# Reading a minibinder interface on NADH-quinone oxidoreductase subunit E

Target, NADH-quinone oxidoreductase subunit E from Gammaproteobacteria: MTTALQLTGHRDQLFNQVIRQQLDSWISKYPPGQSQSAVIPALHILQDSHDGWLSEGLMRALADYLEIPAISVFEVATFYTMFELKPVGKHKISVCTNISCLLCGSEEIANHLQKRLGIGFGQTTADGKFTLKEVECLGACVGAPMLLLDRQYHEHLTPDKVDALLGEVK

Starting binder, 76 residues: GDEGRELIERLLKRGMRPPEVFSFFYAYFPRYLETSDRESPAEFAREFAAAAAEFFGDKNRRIARLFVDHLEALLR

Folding the sequences together gives this model.
């Protein structure tokens, strides 16, 4: 178990001035003593600034910063499926695989991506460029077949459109 | 309105579980705000969270509150 001194030093290396300013901006939206209300946006800030995923050390540092128990941060990070708890590739492609998405044609896109990238869901391409992730339904058939590339929605996809999209990403 | 409740009911009928419902709404809600001329986004978010808490029970209530707090801050 990491000592309190080691956690403090590690936290200082993990939270630069820009990150701290972003965290404080969200915390300031709530009454004093209610910094816990900022856990969700704080996890997003930390995930985005730390290669797209949340290590245990990072989550413990956040708990110290918000002055709440580490379990309170872990509970949120493990509950919501948009938080990545293990290393991911440079770009995340999220495809809905819920039954209603499959009924709207998403199976073809999911199969095409797996074939094109040579990986399954939860895996990262050998060059570290893409991680393919399955997610729950994004709505009925509105915009389907669709995917999230990082945080941008792409709708009404065909295999050709997917190939073009993948070719444009560095 | 009851739009938040209706959305939850549709998601439940499709077999979604609590983590999935909240994660779906969180990922979709900012885009929904950009494409909707909804009169009261905050009221919708509260209706959604209240309905989710009702259907999913007390053990998810604290996490649902954090979700509502975040959505309300986005709307300020």
């Amino acid at each position: 178990m990491t000592t309190a001194l080691q956690l403090t030093g590690h936290r200082d290396q993990l939270f630069n001035q820009v990150i701290r300013q972003q965290l404080d901006s969200w915390i300031s939206k709530y009454p004093p003593g209610q910094s816990q209300s900022a856990v969700i946006p704080a996890l997003h800030i930390l995930q985005d600034s730390h290669d797209g995923w949340l290590s245990e050390g990072l989550m413990r540092a956040l708990a110290d910063y918000l002055e709440i128990p580490a379990i309170s941060v872990f509970e949120v990070a493990t509950f919501y499926t948009m938080f990545e708890l293990k290393p991911v590739g440079k770009h995340k492609i999220s495809v809905c695989t819920n039954i209603s998405c499959l009924l709207c044609g998403s199976e073809e896109i999911a199969n095409h991506l797996q074939k094109r990238l040579g990986i399954g869901f939860g895996q990262t391409t050998a060059d570290g460029k893409f991680t393919l992730k399955e997610v729950e339904c994004l709505g009925a058939c509105v915009g389907a077949p669709m995917l999230l590339l990082d945080r941008q929605y792409h709708e009404h996809l065909t295999p050709d459109k997917v190939d073009a999209l993948l070719g444009e990403v560095k | 309105g009851d739009e938040g409740r209706e959305l939850i009911e549709r998601l439940l009928k499709r077999g979604m579980r609590p983590p999935e419902v909240f994660s779906f709404f969180y990922a979709y809600f900012p885009r929904y705000l950009e494409t909707s001329d909804r009169e009261s986004p905050a009221e919708f978010a509260r209706e959604f969270a209240a309905a989710a808490a009702e259907f999913f029970g007390d053990k998810n209530r604290r996490i649902a509150r954090l979700f509502v707090d975040h959505l309300e801050a986005l709307l300020r």

The site has two sides. The binder's helix 4 lies along the target's helical surface, including W26, K29, I40 and F79. Its helix 2 runs from target F79 across the Y80–M82 and C137–G139 loops to the strand bearing Y153 and E155.

Everything said here about structure and binding comes from computational prediction, not measurement. Each variant is built on the running best and compared with it.

## 1. Position 73

Q: What does A73G do in the binder's helix 4?

A: Predicted affinity rises, making this the running best. Alanine packs against target W26, K29 and Y30, whereas glycine makes a backbone hydrogen bond to K29. Binder D69 also stops packing on Y30. Removing the methyl group may let the backbone approach more closely.

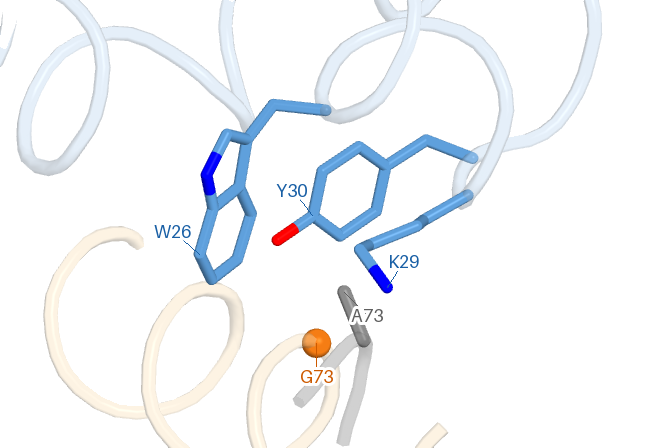
A73G beside target W26, K29 and Y30, with the old side chain gray, the new one orange and target residues blue. In every panel, a dashed line is a polar contact in that particular model; the description keeps to bonds found in a majority of the models.

## 2. Position 74

Q: What follows from L74M, one residue along?

A: Predicted affinity holds steady, and leucine stays. Both side chains pack on target W26, which seems to accept either greasy partner. Elsewhere, binder L11 loses contact with target L138.

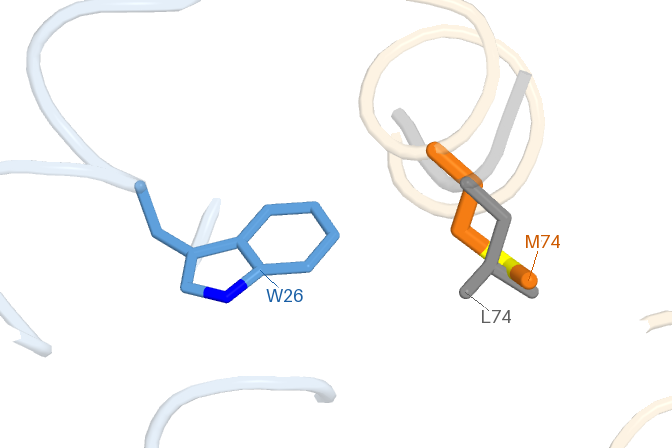
L74M beside target W26.

## 3. Position 70

Q: How does H70V fare in helix 4?

A: The modelled interface deteriorates, so histidine remains. Valine keeps target I40 and P41 but loses W26, probably because it lacks the ring's reach. Hydrogen bonds from binder Y26 to target H44 and binder R62 to target S72 also disappear.

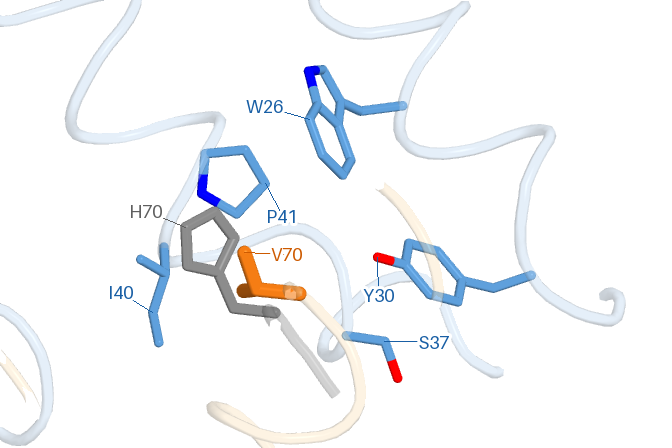
H70V with target W26, I40 and P41.

## 4. Positions 8, 19, 24 and 26

Q: What happens with I8V in helix 1 plus P19N, F24A and Y26E in helix 2?

A: The variant is superior by the score and becomes the running best. Position 8 has no steady target contact either way, and N19 packs on target F79 as proline does. E26 keeps tyrosine's hydrogen bond to target H44 and its packing on M82.

A24 trades target C137 for E136 while keeping L138, which binder F25 and Y28 now also reach. Removing a bulky ring may make room for them, but no substitution is tested alone.

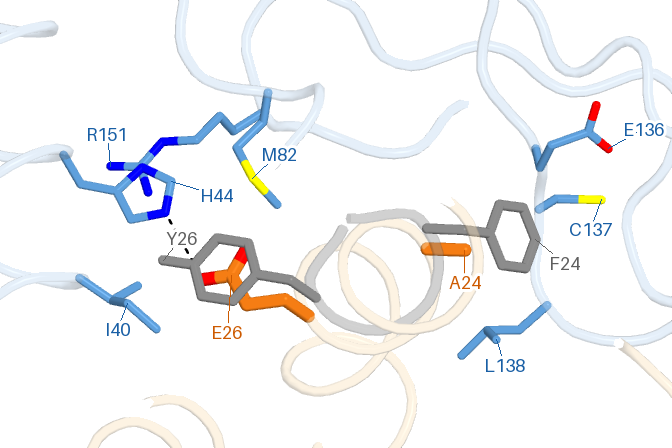
Y26E and F24A with target H44, M82, E136, C137 and L138.

## 5. Positions 20, 25 and 74

Q: What comes of combining E20R, F25L and L74A?

A: Predicted affinity falls, and none is kept. R20 gains a salt bridge to target E136, and L25 still packs on target L138, but A74 only grazes target W26. That lost packing could outweigh the new charge pair, though the effects cannot be separated.

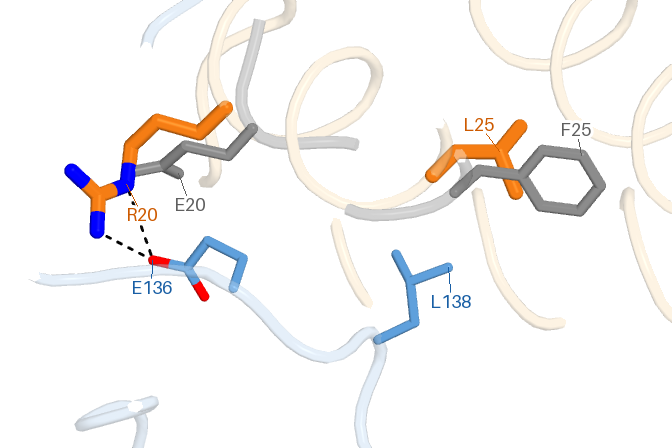
E20R and F25L beside target E136 and L138.

## 6. Positions 28, 60 and 69

Q: How do Y28L, N60S and D69F perform together?

A: The variant is far less likely to bind, by the model, and is dropped. L28 adds target Y153 to its L138 contact, while S60 loses asparagine's faint contact with target F79. F69 gains packing on target Y30 but cannot make aspartate's hydrogen bond to S37.

Binder F25 also leaves target L138, and binder I63 loses its backbone bond to target Y80. The lost hydrogen bonds are plausible contributors.

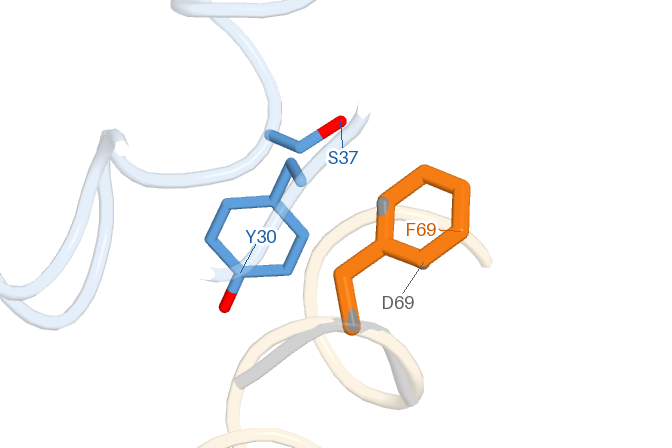
D69F beside target Y30 and S37.

## 7. Position 25

Q: What does adding a hydroxyl through F25Y do?

A: Predicted affinity falls, so phenylalanine stays. Its ring packs on target L138, which tyrosine scarcely reaches. The polar hydroxyl may shift the ring away from this hydrophobic partner.

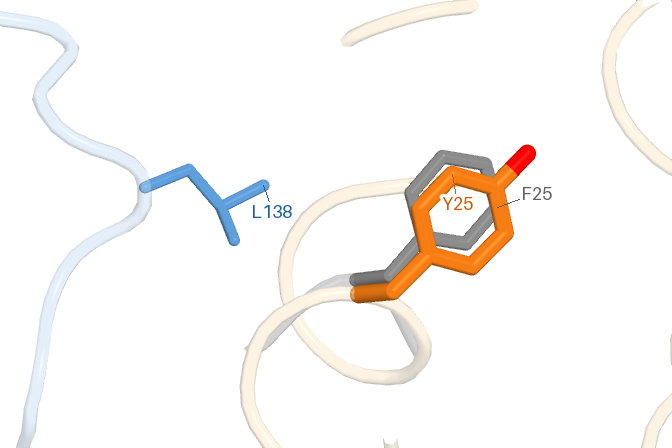
F25Y beside target L138.

## 8. Positions 11, 27 and 63

Q: What is the effect of L11G, A27I and I63Y, spread over three helices?

A: The modelled interface improves, and all three join the running best. G11 largely gives up target L138, but binder R10 and M16 pick it up. Where alanine only brushes the target, I27 packs on M82 and makes a backbone hydrogen bond to Y153. Y63 keeps target V76 and F79 but loses E75 and Y80.

Elsewhere, binder Y28 moves from target L138 to C137, and binder E26 loses its bond to target H44. Better filling at position 27 is an attractive but unisolated explanation.

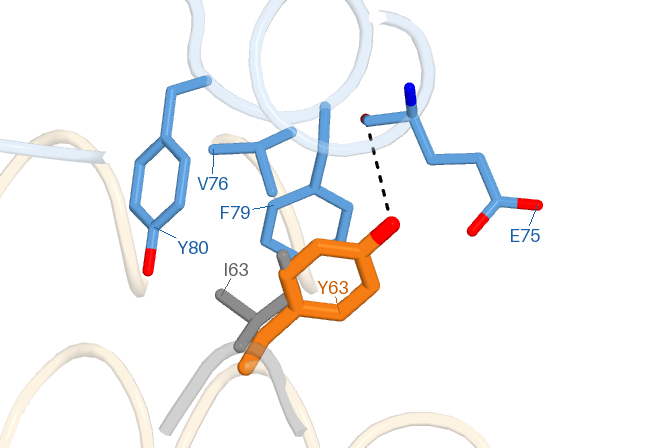
I63Y with target E75, V76, F79 and Y80.

## 9. Position 21

Q: Does V21I in helix 2 matter?

A: The variant is level by the score, and valine stays. Both residues merely skim target L138. New contacts from binder L7 to L138 and binder Y63 to target Y80 bring no net gain.

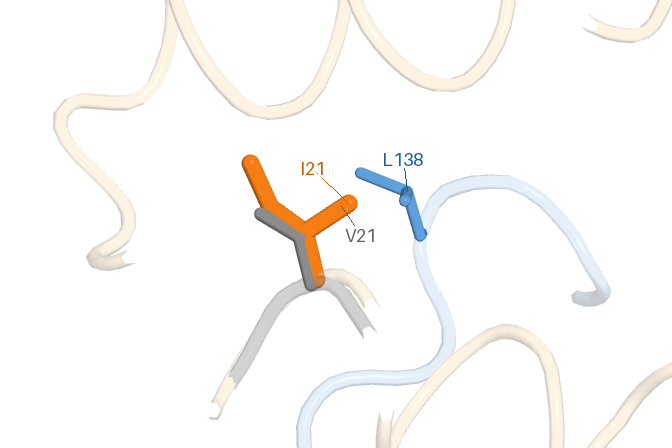
V21I beside target L138.

## 10. Position 23

Q: How does S23E fare in the same helix?

A: It is inferior by the score and is discarded. Serine hydrogen-bonds to both the side chain and backbone of target T81, whereas glutamate loses the backbone bond. Despite gains elsewhere, binder N19 loses a hydrogen bond to target F79, and binder I27 leaves target M82. A short hydroxyl donor seems to suit this spot.

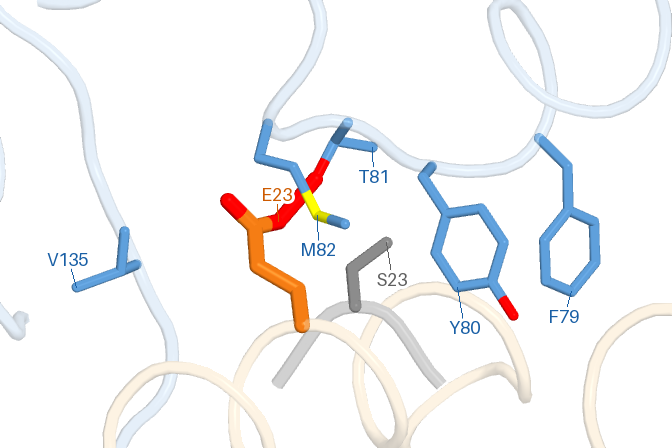
S23E with target F79, Y80, T81 and M82.

## 11. Positions 16, 23 and 32

Q: What results from M16F, S23G and Y32M?

A: The modelled interface deteriorates, leaving the running best unchanged. In the loop, F16 keeps methionine's contacts with target E136 and L138. G23 forfeits both hydrogen bonds to target T81. M32 loses tyrosine's bond to the target C137 backbone and its packing on L138 and A140. Either missing hydroxyl could contribute.

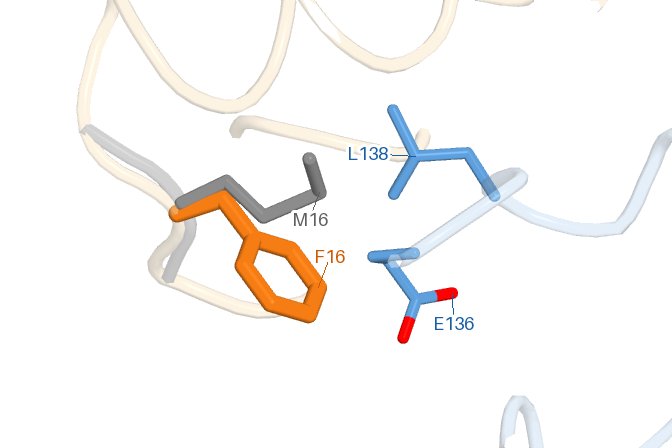
M16F beside target E136 and L138.

## 12. Position 67

Q: What does F67Y do in helix 4?

A: Predicted affinity falls, and phenylalanine is retained. Tyrosine packs on target Y80, which phenylalanine only brushes. However, binder Y28 loses target L148, and binder Y32 loses target C137 and L138. The local contacts do not explain the decline.

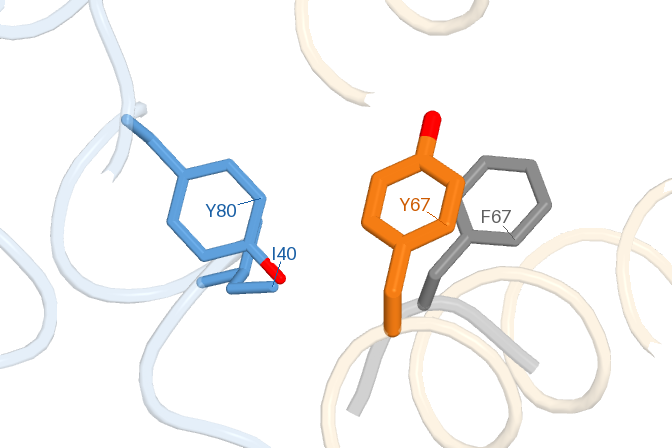
F67Y beside target I40 and Y80.

## 13. Positions 10, 22 and 63

Q: How do R10W, F22V and Y63M work as a set?

A: The variant is less likely to bind, by the model, and is set aside. W10 packs on target L138 and G139 but loses arginine's hydrogen bond to the L138 backbone. V22 still meets target F79 and Y80, with a smaller surface. M63 adds target E75 and a backbone bond to Y80. The lost arginine bond or reduced aromatic packing around F79 may be responsible.

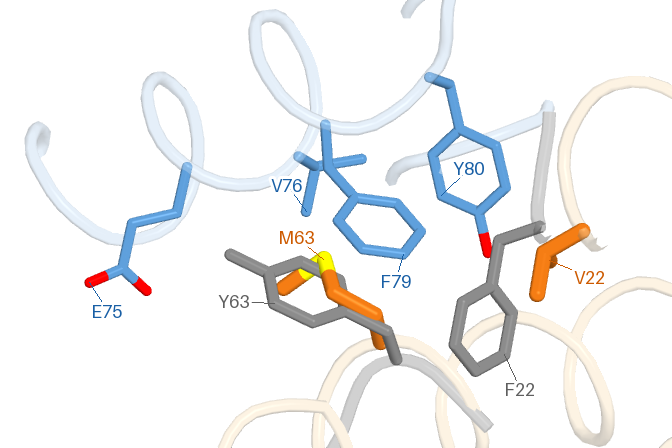
Y63M and F22V with target E75, V76, F79 and Y80.

## 14. Position 60

Q: What about N60H in the loop before helix 4?

A: Predicted affinity rises, and this becomes the running best. Asparagine hardly reaches target F79, while histidine packs against it. The ring probably covers F79 better, enough to offset binder Y32 losing target C137 and L138.

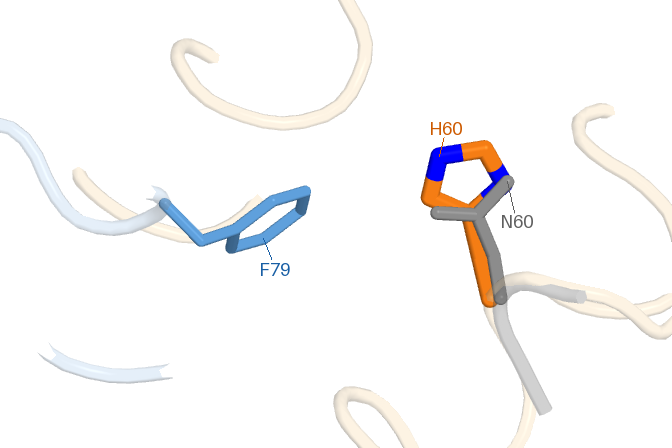
N60H beside target F79.

## 15. Position 67

Q: What happens with F67M?

A: The modelled interface is about as good, so phenylalanine stays. It now has no steady target contact, and methionine only grazes target I40 and Y80. Gains and losses elsewhere appear to cancel.

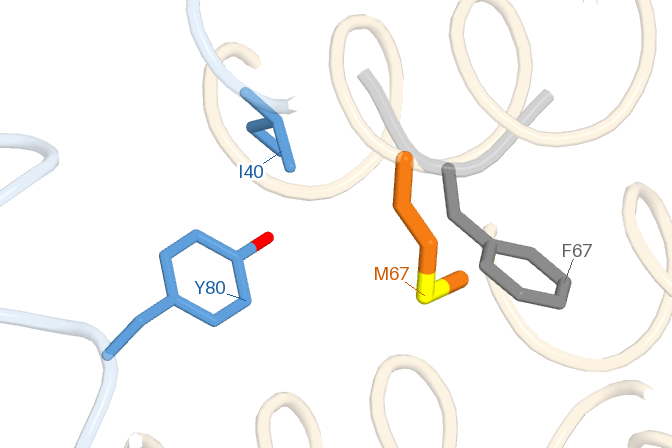
F67M beside target I40 and Y80.

## 16. Positions 24, 26, 27 and 76

Q: What follows from A24Y, E26I, I27F and R76E?

A: Predicted affinity falls sharply, and all four are dropped. Y24 adds target C137, while binder F25 loses target L138. I26 loses target I40, and F27 exchanges target M82 for packing on L148 and Y153. At the binder's end, E76 loses arginine's hydrogen bond to the target K29 backbone. Crowding along helix 2 and that missing bond are both possible causes.

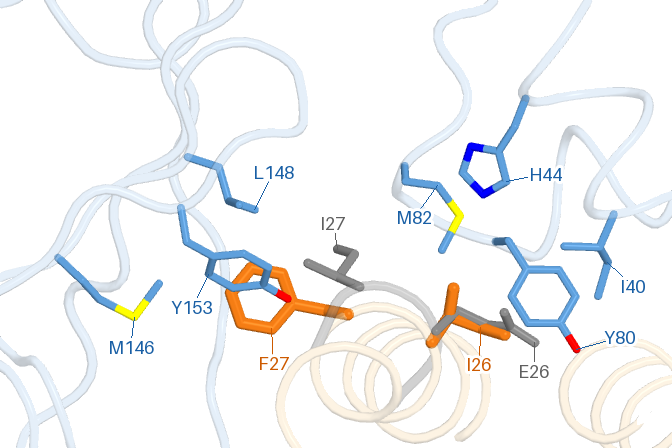
I27F and E26I with target I40, Y80, M82, L148 and Y153.

## 17. Position 38

Q: Does R38P, in a binder loop, change anything?

A: Predicted affinity is essentially unchanged, and arginine stays. Neither residue makes steady contact with the target.

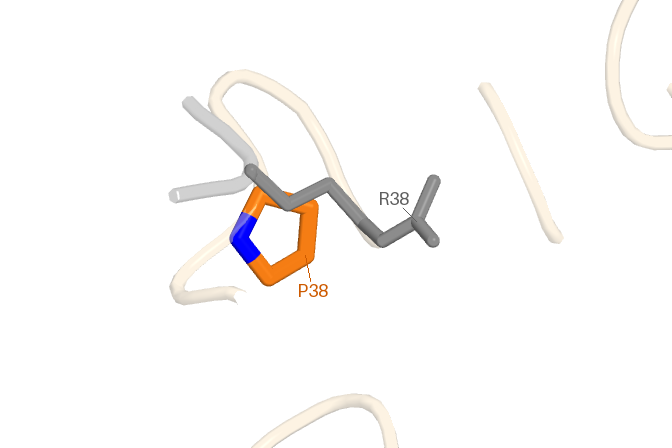
R38P, with no target residue close enough to be drawn.

## What the predictions favor

The overall best is variant 14, carrying I8V, L11G, P19N, F24A, Y26E, A27I, N60H, I63Y and A73G. It is far superior to the start by the score, and its interface is confidently predicted.

Final binder: GDEGRELVERGLKRGMRPNEVFSAFEIYFPRYLETSDRESPAEFAREFAAAAAEFFGDKHRRYARLFVDHLEGLLR

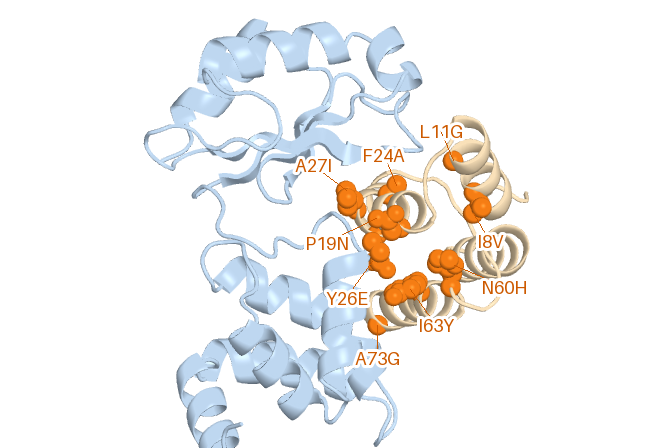
The final complex, with the target pale blue, the binder pale orange and side chains that differ from the start as orange spheres.

On the helical side, the predictions favor rings around target F79, supplied by binder F22, H60 and Y63. Target W26 suits histidine at binder position 70 and leucine or methionine at 74, with glycine at 73 beside target K29. Binder D69 and R76 supply hydrogen bonds to target S37 and K29.

Along helix 2, they favor serine at 23 against target T81 and phenylalanine at 25 against target L138. Small A24, I27 against target M82, and the salt bridge from binder R31 to target E155 complete this face, though their individual contributions are untested.

The predictions argue against valine at 70, glutamate at 23, and tyrosine at 25 or 67. Combinations that remove hydrogen-bonding side chains or add large rings at 24 and 27 also fare poorly, while the tested changes at 21 and 38 offer nothing.